User: A phenylalanine near the target's C-terminus touches both chains of this antibody Fv. The target is a DUF7660 domain-containing protein from the Terrabacteria group.

Target: MLRGRDQVLDALDELLAELRAYAAWENSTLETFLDAFAALLGSIENAYVNSGRPVPDDAWAVVADAVRGARFYE

Starting Fv: VH: EVQLVQSGAEVKKPGASVKVSCKASGYISPKRIMHWVRQAPGQGLEWIGGIIPAYGDTYYRRKFQGRVTMTADTSTSTVYMELSSLRSEDTAVYYCARLPPPIPPGPDGVDYWGQGTLVTVSS VL: DVQVTQSPSSLSASVGDRVTITCRSSQSLEIWLGYNGLSWYLHKPGKAPQLLIYDASNRASGVPDRFSGSGSGTDFTLTISSLQPEDFATYYCLQRRSPEATFGQGTKVEIK

This is the structural model for those sequences.
């Protein structure tokens, strides 16, 4: 049982809906998105600290946040 | 320390084109967007567009679409902005800049601006 | 298509005054994890713009603590707690819903 997995699936569904609606992302190609996702996931603790939020204990929540952030992470 | 150094002032006639360069004198990631911003006399700051040098992706404000072209040469850490079909209202100081990202990379806010390039369009 | 509107367009003030400038966005600028893509700039003629505030409320490096930013979503405020002679300038908010950016129309702060 993979508890919390729906958080990542929900994030992916949101991003797919945005892409189908031609939303403007900074990282809108496969390469730029994957590059941003890897970079953000590798340092995501800083994003929680900088926004005054606790780091989630749930890895699924962290991955979902990274998926959403990868659209804009520079 | 990073500096963005722009090409010198230009005087152009209506209908001509101008190409402004912006060179980084230190390390600056080519994977982050470089922006172009202008200010005409008596006017506010106006975003023109940007380019991600490593990928060549460009984004132009709709007002400039079709008249502006941005390019990059990552081997020389230089970006270029070319504005064509110049009109007198294009007279402005043009800046290249690294604007604050929507997701800051860390707790310190740092941006970089070129010194500005005056482009004068006169008949 | 994000519109940003500053208020007021200009104001007159004296050294020592508290100054408040507002910026309103047509769309929420909350991008991710409570980050807001809203910055404040100070601009003087003949100089490049100077970053004051990023992410709505964070002071940029070297910016005096008399400058503060607040707000989230669509409504943002820049406050100068005690105006100094070097603060007479034009102030801009900048939105970044990446990849696009939009400056507000500016607020000119003049000596009274």
């Amino acid at each position: 049982m993979l508890r919390g997995r729906d958080q990542v699936l929900d994030a992916l569904d949101e991003l797919l809906a945005e892409l189908r609606a031609y939303a403007a992302w900074e990282n809108s190609t496969l390469e730029t998105f994957l590059d941003a996702f890897a970079a953000l996931l590798g340092s995501i603790e800083n994003a929680y600290v900088n926004s005054g939020r606790p780091v989630p204990d749930d890895a699924w929540a962290v991955v979902a946040d990274a998926v959403r952030g990868a659209r804009f992470y520079e | 320390e990073v500096q963005l150094v722009q090409s010198g002032a230009e005087v152009k006639k209506p209908g001509a084109s101008v190409k402004v360069s912006c060179k980084a004198s230190g390390y600056i990631s080519p994977k982050r967007i470089m922006h172009w911003v202008r200010q005409a006399p008596g006017q506010g700051l106006e975003w023109i567009g940007g380019i991600i040098p490593a990928y060549g992706d460009t984004y132009y404000r709709r007002k400039f679409q079709g008249r502006v072209t941005m390019t990059a040469d990552t081997s020389t850490s230089t970006v270029y902005m070319e504005l064509s079909s110049l009109r007198s209202e294009d007279t402005a100081v043009y800046y290249c800049a690294r604007l604050p990202p929507p997701i800051p990379p860390g707790p310190d806010g740092v941006d970089y601006w070129g010194q500005g390039t005056l482009v004068t369009v006169s008949s | 298509d994000v519109q940003v509107t500053q208020s007021p367009s200009s104001l007159s003030a004296s050294v020592g005054d508290r100054v408040t400038i507002t910026c309103r966005s047509s769309q929420s600028l909350e991008i991710w994890l409570g980050y807001n893509g809203l910055s404040w700039y100070l601009h003087k003629p003949g100089k490049a713009p100077q970053l004051l505030i990023y992410d709505a409320s964070n002071r940029a490096s070297g910016v005096p603590d008399r400058f503060s930013g607040s707000g989230s979503g669509t409504d943002f405020t820049l406050t100068i707690s005690s105006l100094q002679p070097e603060d007479f300038a034009t102030y801009y908010c900048l939105q970044r819903r990446s990849p696009e950016a939009t400056f507000g129309q500016g607020t000119k702060v003049e000596i009274k």

How does the antibody meet this site?

Expert: That residue is Phe72, met by CDR-H3 and CDR-L1. Other contacts reach the target's helices and its acidic loop residues Glu26 and Glu74. Antibody residues are marked HC or LC for heavy or light chain, unmarked residues are the target's, and numbering is sequential along each chain. All structures here are predicted, and every change in binding is a model's assessment of them, not a measurement.

User: The first trial is LC Y35I. The tyrosine hydrogen-bonds to the Ala47 backbone and rests against Ser51. What happens?

Expert: It ranks about the same, so the starting design remains the current lead. Isoleucine keeps the Ser51 contact without the hydrogen bond, which suggests that bond adds little.

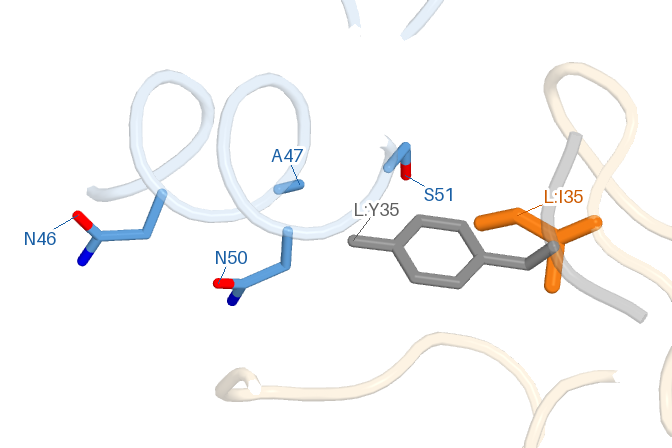
LC Y35I near Ala47 and Ser51, with the old side chain gray, the new one orange and target residues blue. The close-ups each come from a single predicted structure, whose polar contacts are dashed; only those that persist from model to model count as bonds in the text.

User: What about HC I103R, LC I31V and LC Y35V together? HC Ile103 lies against Gly69, Phe72 and Tyr73, LC Ile31 against Phe72, and LC Tyr35 by Ala47 and Ser51.

Expert: Computed binding goes down, and the set is dropped. The variant has no reliable predicted arrangement. A charge among the target's aromatic rings may be costly, but no single mutation can be blamed.

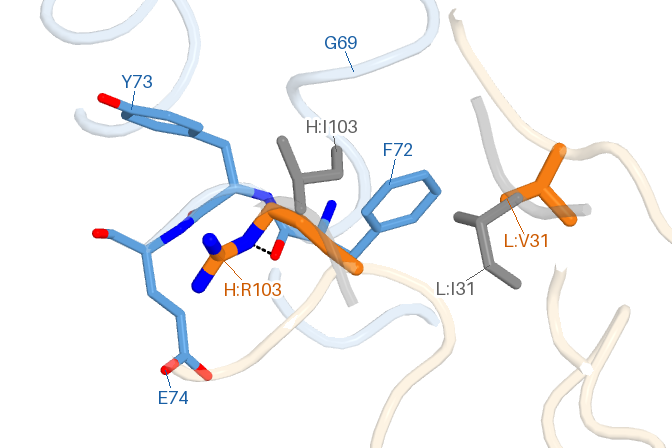
HC I103R and LC I31V with Gly69, Phe72, Tyr73 and Glu74.

User: HC Pro105, in CDR-H3, makes no consistent contact. How does HC P105I fare?

Expert: Predicted affinity increases, making this the current lead. Isoleucine reaches Ser43, Asn46, Ala47 and Tyr73, while HC Ile33 gains contact with Glu26. The branched side chain probably covers helix surface that proline leaves open.

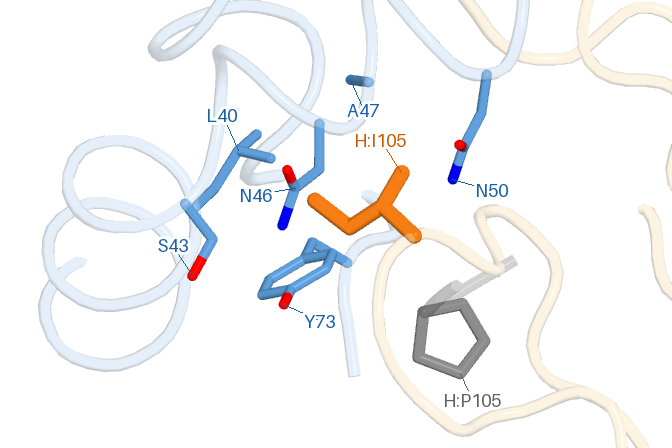
HC P105I with Ser43, Asn46, Ala47 and Tyr73.

User: Next come HC I33E, HC I105L and LC G34L. The isoleucines make the contacts just described, and LC Gly34 only grazes Arg53.

Expert: This variant ranks far worse and is set aside. Its placement is too uncertain to read contacts from. Repulsion between the new glutamate and Glu26 is plausible, though the trial does not separate the mutations.

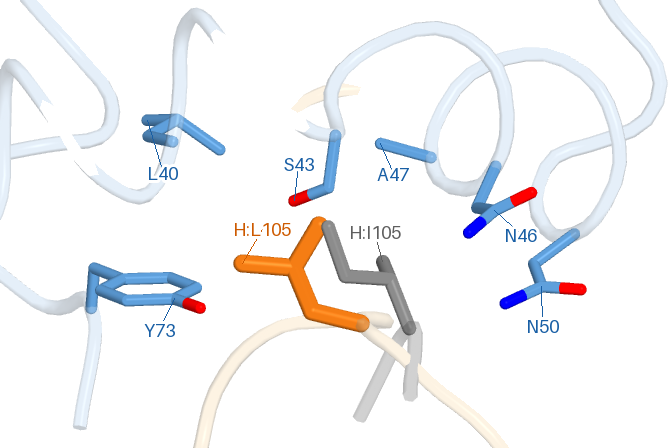
HC I105L beside Ser43, Asn46, Ala47 and Tyr73.

User: HC Pro102 sits against Glu74. What does HC P102L do?

Expert: Computed binding holds level, and the proline stays. Leucine touches Phe72 instead, and the HC Pro104 backbone gains a hydrogen bond to Asn50. The exchange appears roughly even.

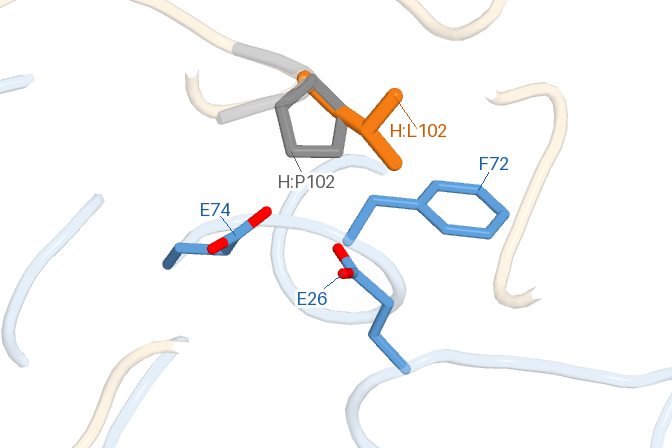
HC P102L with Glu26, Phe72 and Glu74.

User: LC Trp32, in CDR-L1, contacts Leu40, Ile44, Ala47, Asp65, Arg68 and Gly69, and hydrogen-bonds to the Asp65 backbone. What about LC W32Y?

Expert: By the model, it is less likely to bind, so tryptophan stays. Tyrosine keeps the hydrogen bond and the contacts with Asp65, Arg68 and Gly69, but loses Leu40, Ile44 and Ala47. HC Ile33 also leaves Glu26. The smaller ring seems unable to span both helices.

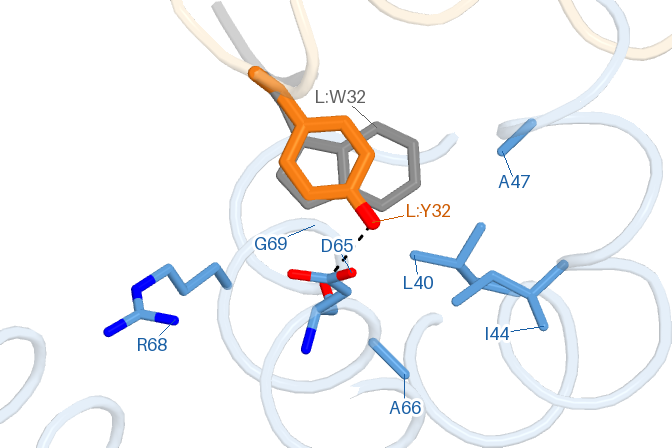
LC W32Y among Leu40, Ile44, Ala47, Asp65, Arg68 and Gly69.

User: And LC R97I, where the CDR-L3 arginine just brushes Phe72?

Expert: The ranking hardly moves, and the current lead stands. Isoleucine is equally peripheral, which may explain the indifference, although LC Ile31 loses its Phe72 contact.

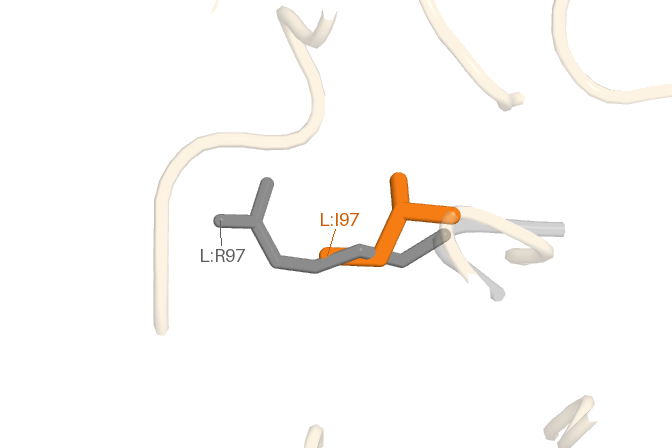
LC R97I, with no target residue close enough to be drawn.

User: HC Ile33, in CDR-H1, leans on Glu26. How does HC I33R compare?

Expert: Predicted affinity increases greatly, and this becomes the current lead. Arginine forms a salt bridge with Glu26 and hydrogen-bonds to its backbone. HC Tyr59 trades its own bond to that backbone for contact with Ala24, and the HC Ile105 backbone bonds to Asn50. The likely reason is that an acidic loop now has a positively charged hydrogen-bond donor opposite it, where it had only hydrocarbon.

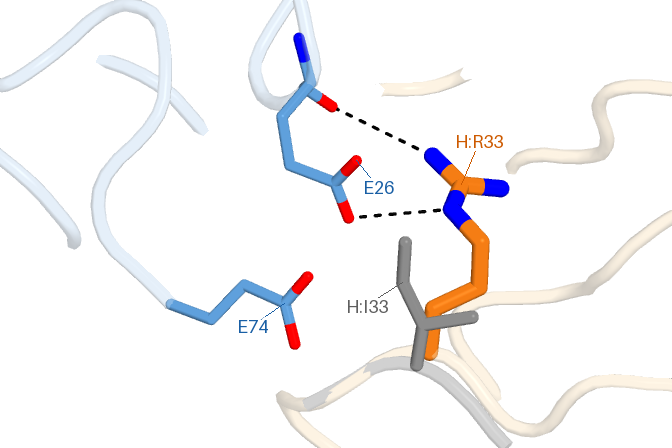
HC I33R with Glu26 and Glu74.

User: What follows from HC I103Y, at the isoleucine touching Gly69, Phe72 and Tyr73?

Expert: It ranks worse and is not kept. Tyrosine touches the same residues and adds a hydrogen bond to the Gly69 backbone, so the contacts do not explain the decline. Its bulk may fit less comfortably.

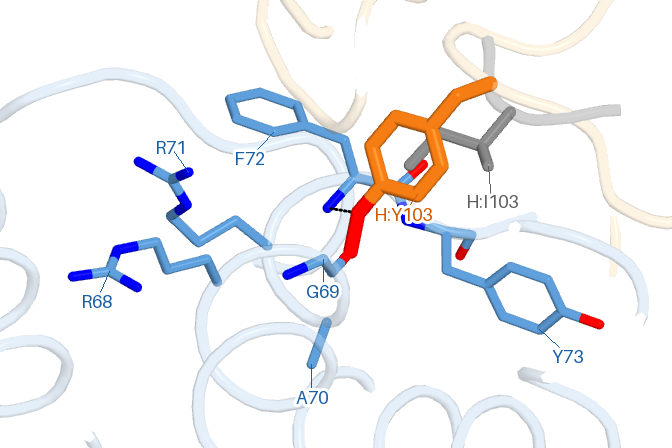
HC I103Y beside Gly69, Phe72 and Tyr73.

User: Now take HC I52R, HC P102L and HC I105L together. HC Ile52 skims Glu26, and HC Pro102 touches Phe72 and Glu74. HC Ile105 covers Ser43, Asn46, Ala47 and Tyr73, with its backbone bonded to Asn50.

Expert: Computed binding goes up, and all three enter the current lead. HC Arg52 hydrogen-bonds to Asn27 and the Glu26 backbone, HC Leu102 rests on Phe72, and HC Leu105 covers the same patch without the Asn50 bond. HC Tyr59 leaves Ala24 to bond with Ser28 and the Trp25 backbone, and LC Leu33 gains Asp65. LC Tyr35 loses its Ala47 bond, and LC Arg96 its salt bridge with Glu26.

The new arginine is a plausible contributor, since HC P102L alone is neutral in an earlier design, but the gain belongs to the set.

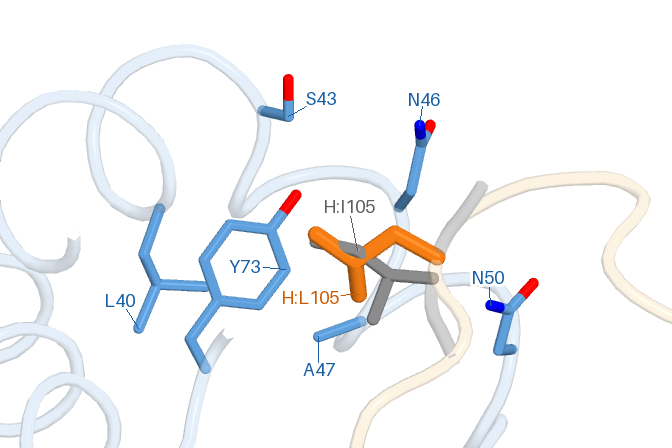
HC I105L with Ser43, Asn46, Ala47, Asn50 and Tyr73.

User: LC Ser98 hydrogen-bonds to Glu26 and touches Phe72. What does LC S98G change?

Expert: Predicted affinity is essentially unchanged, so serine remains. Glycine makes only glancing contacts, but LC Arg96 regains its Glu26 salt bridge and LC Pro99 settles against Trp25 and Glu26, perhaps compensating.

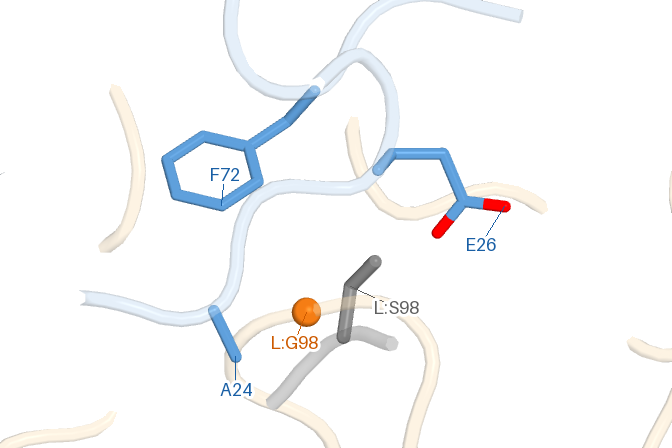
LC S98G near Ala24, Glu26 and Phe72.

User: HC Arg32 lies against Glu74. How about HC R32L?

Expert: It ranks alongside the current lead without replacing it. Leucine also touches Glu74, and the HC Leu102 backbone gains a hydrogen bond there. The arginine has no salt bridge in the current lead, so its charge may matter little.

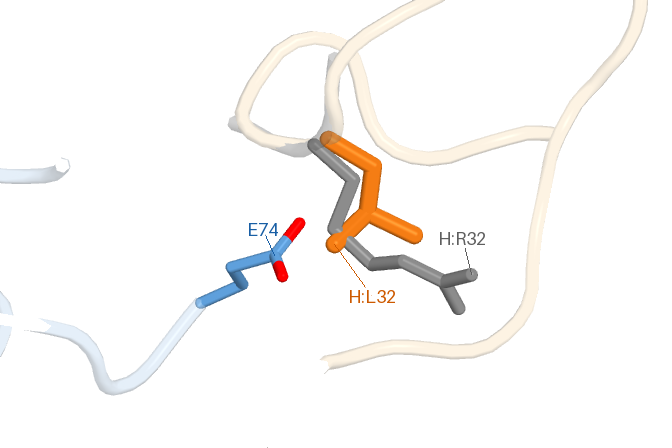
HC R32L beside Glu74.

User: HC Lys31 forms a salt bridge with Asp35. What does HC K31R give?

Expert: Computed binding stays about where it is, and lysine is retained. Arginine makes the same bridge, apparently an equivalent use of positive charge.

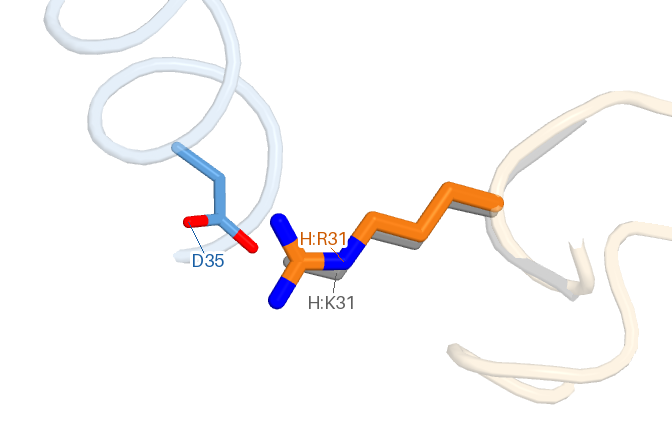
HC K31R beside Asp35.

User: And HC K31F, replacing that same partner of Asp35?

Expert: The model finds it about as likely to bind, and the current lead is unchanged. Phenylalanine makes no lasting target contact, so the bridge seems dispensable, as ion pairs exposed to water often are.

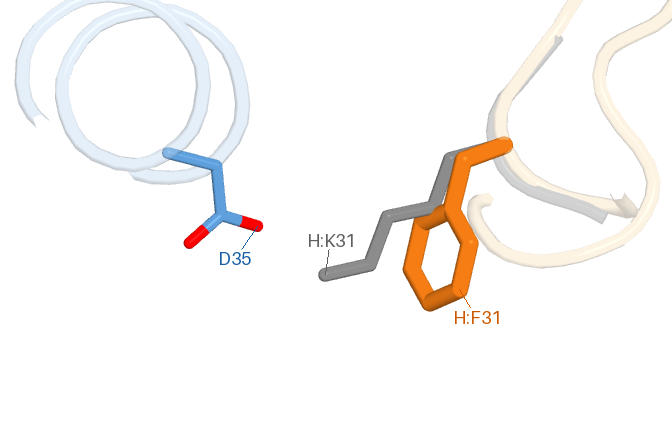
HC K31F with Asp35.

User: LC Ile31 touches Phe72. How does LC I31T do?

Expert: It ranks much the same and is not carried forward. Threonine still reaches Phe72. HC Arg52 gains a salt bridge with Glu26, and HC Leu102 gains contact with Glu26 and a backbone bond to Glu74, while LC Ser98 loses Glu26 and Phe72. These shifts may cancel.

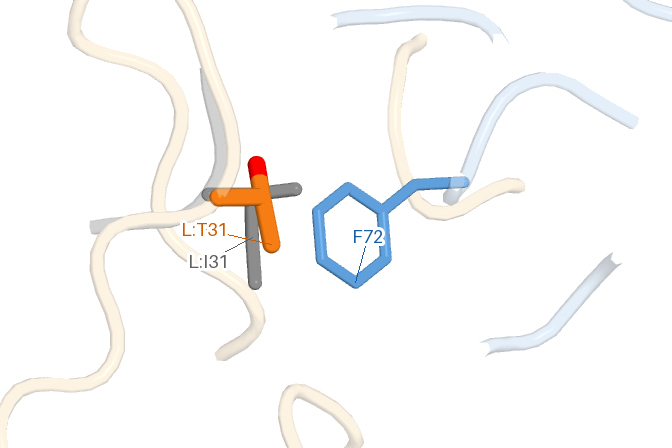
LC I31T beside Phe72.

User: HC Tyr59, in CDR-H2, hydrogen-bonds to Ser28 and the Trp25 backbone. What about HC Y59F?

Expert: Predicted affinity barely changes, and tyrosine stays. Without the hydroxyl, those bonds disappear and the ring merely grazes Trp25 and Glu26. They may be worth little more than bonds to water.

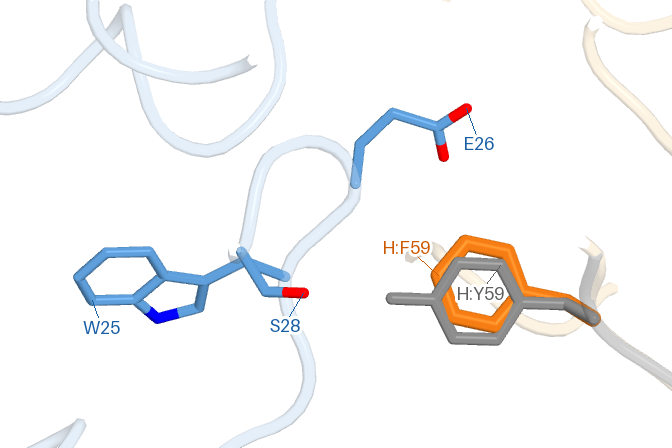
HC Y59F near Trp25, Glu26 and Ser28.

User: LC Trp32 still spans Leu40, Ile44 and Ala47 on one side and Asp65, Arg68 and Gly69 on the other. What happens with LC W32T?

Expert: Computed binding goes down, so the mutation is dropped. Threonine only brushes Arg68, Gly69 and Arg71, and the Asp65 bond is gone. Elsewhere, HC Arg52 gains packing with Glu26 and LC Leu33 with Ala47, but hydrogen bonds to Ser28 and Arg53 are lost. As with tyrosine, a smaller side chain probably leaves the groove underfilled.

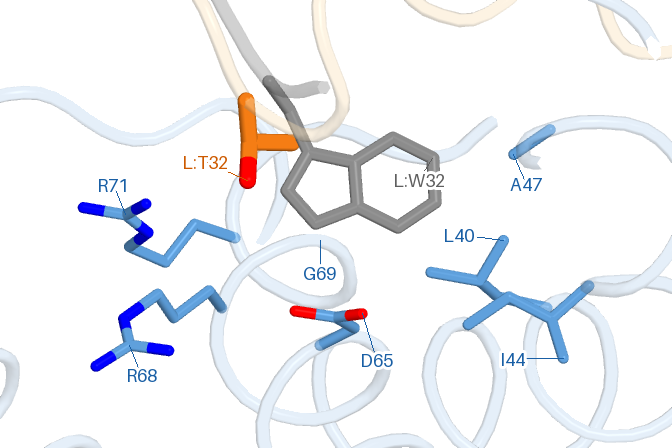
LC W32T among Leu40, Ile44, Asp65, Arg68, Gly69 and Arg71.

User: What about HC K31Y, at the lysine paired with Asp35?

Expert: It ranks about level, leaving the current lead in place. Tyrosine finds no consistent contact, while LC Pro99 picks up Trp25. This again suggests that the salt bridge contributes little.

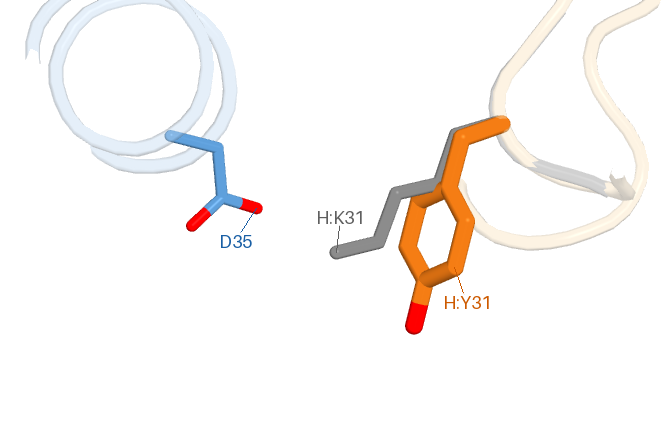
HC K31Y near Asp35.

User: Which design is best overall?

Expert: The one from the tenth trial, which ranks far better than the start and has a confidently predicted interface. Relative to the start, it carries HC I33R, I52R, P102L and P105L, with the LC unchanged.

Final Fv: VH: EVQLVQSGAEVKKPGASVKVSCKASGYISPKRRMHWVRQAPGQGLEWIGGIRPAYGDTYYRRKFQGRVTMTADTSTSTVYMELSSLRSEDTAVYYCARLPPLIPLGPDGVDYWGQGTLVTVSS VL: DVQVTQSPSSLSASVGDRVTITCRSSQSLEIWLGYNGLSWYLHKPGKAPQLLIYDASNRASGVPDRFSGSGSGTDFTLTISSLQPEDFATYYCLQRRSPEATFGQGTKVEIK

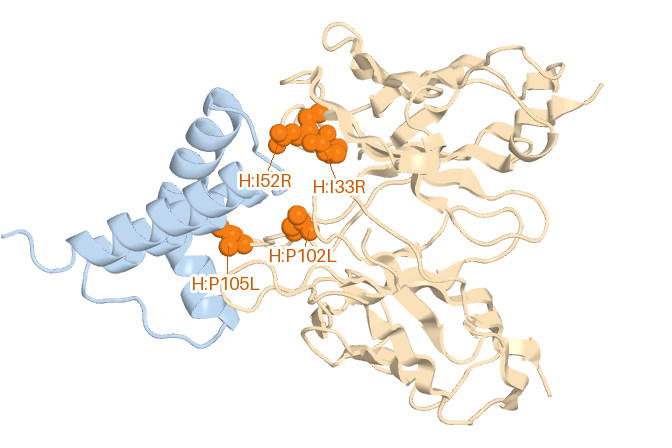
The whole final complex, with the target pale blue, the binder pale orange and side chains that differ from the start as orange spheres.

User: What does this target want from a binder?

Expert: The predictions favor positive charge and hydrogen-bond donors facing the Glu26 loop, most clearly arginine at HC 33. Arginine at HC 52 fits that pattern, though its support comes only from a combination. They also favor well-fitted hydrophobic side chains: tryptophan at LC 32 between the helices, isoleucine at HC 103 against Phe72 and Tyr73, and isoleucine or leucine at HC 105 over Ser43, Asn46, Ala47 and Tyr73.

They disfavor shrinking LC Trp32 or placing tyrosine at HC 103. Arginine at HC 103 and glutamate at HC 33 are also suspect, though each appears only alongside other mutations. HC 31, 32, 59 and 102 and LC 31, 35, 97 and 98 tolerate the single mutations tried, even where a hydrogen bond or salt bridge disappears, so a visible contact need not add much to predicted affinity.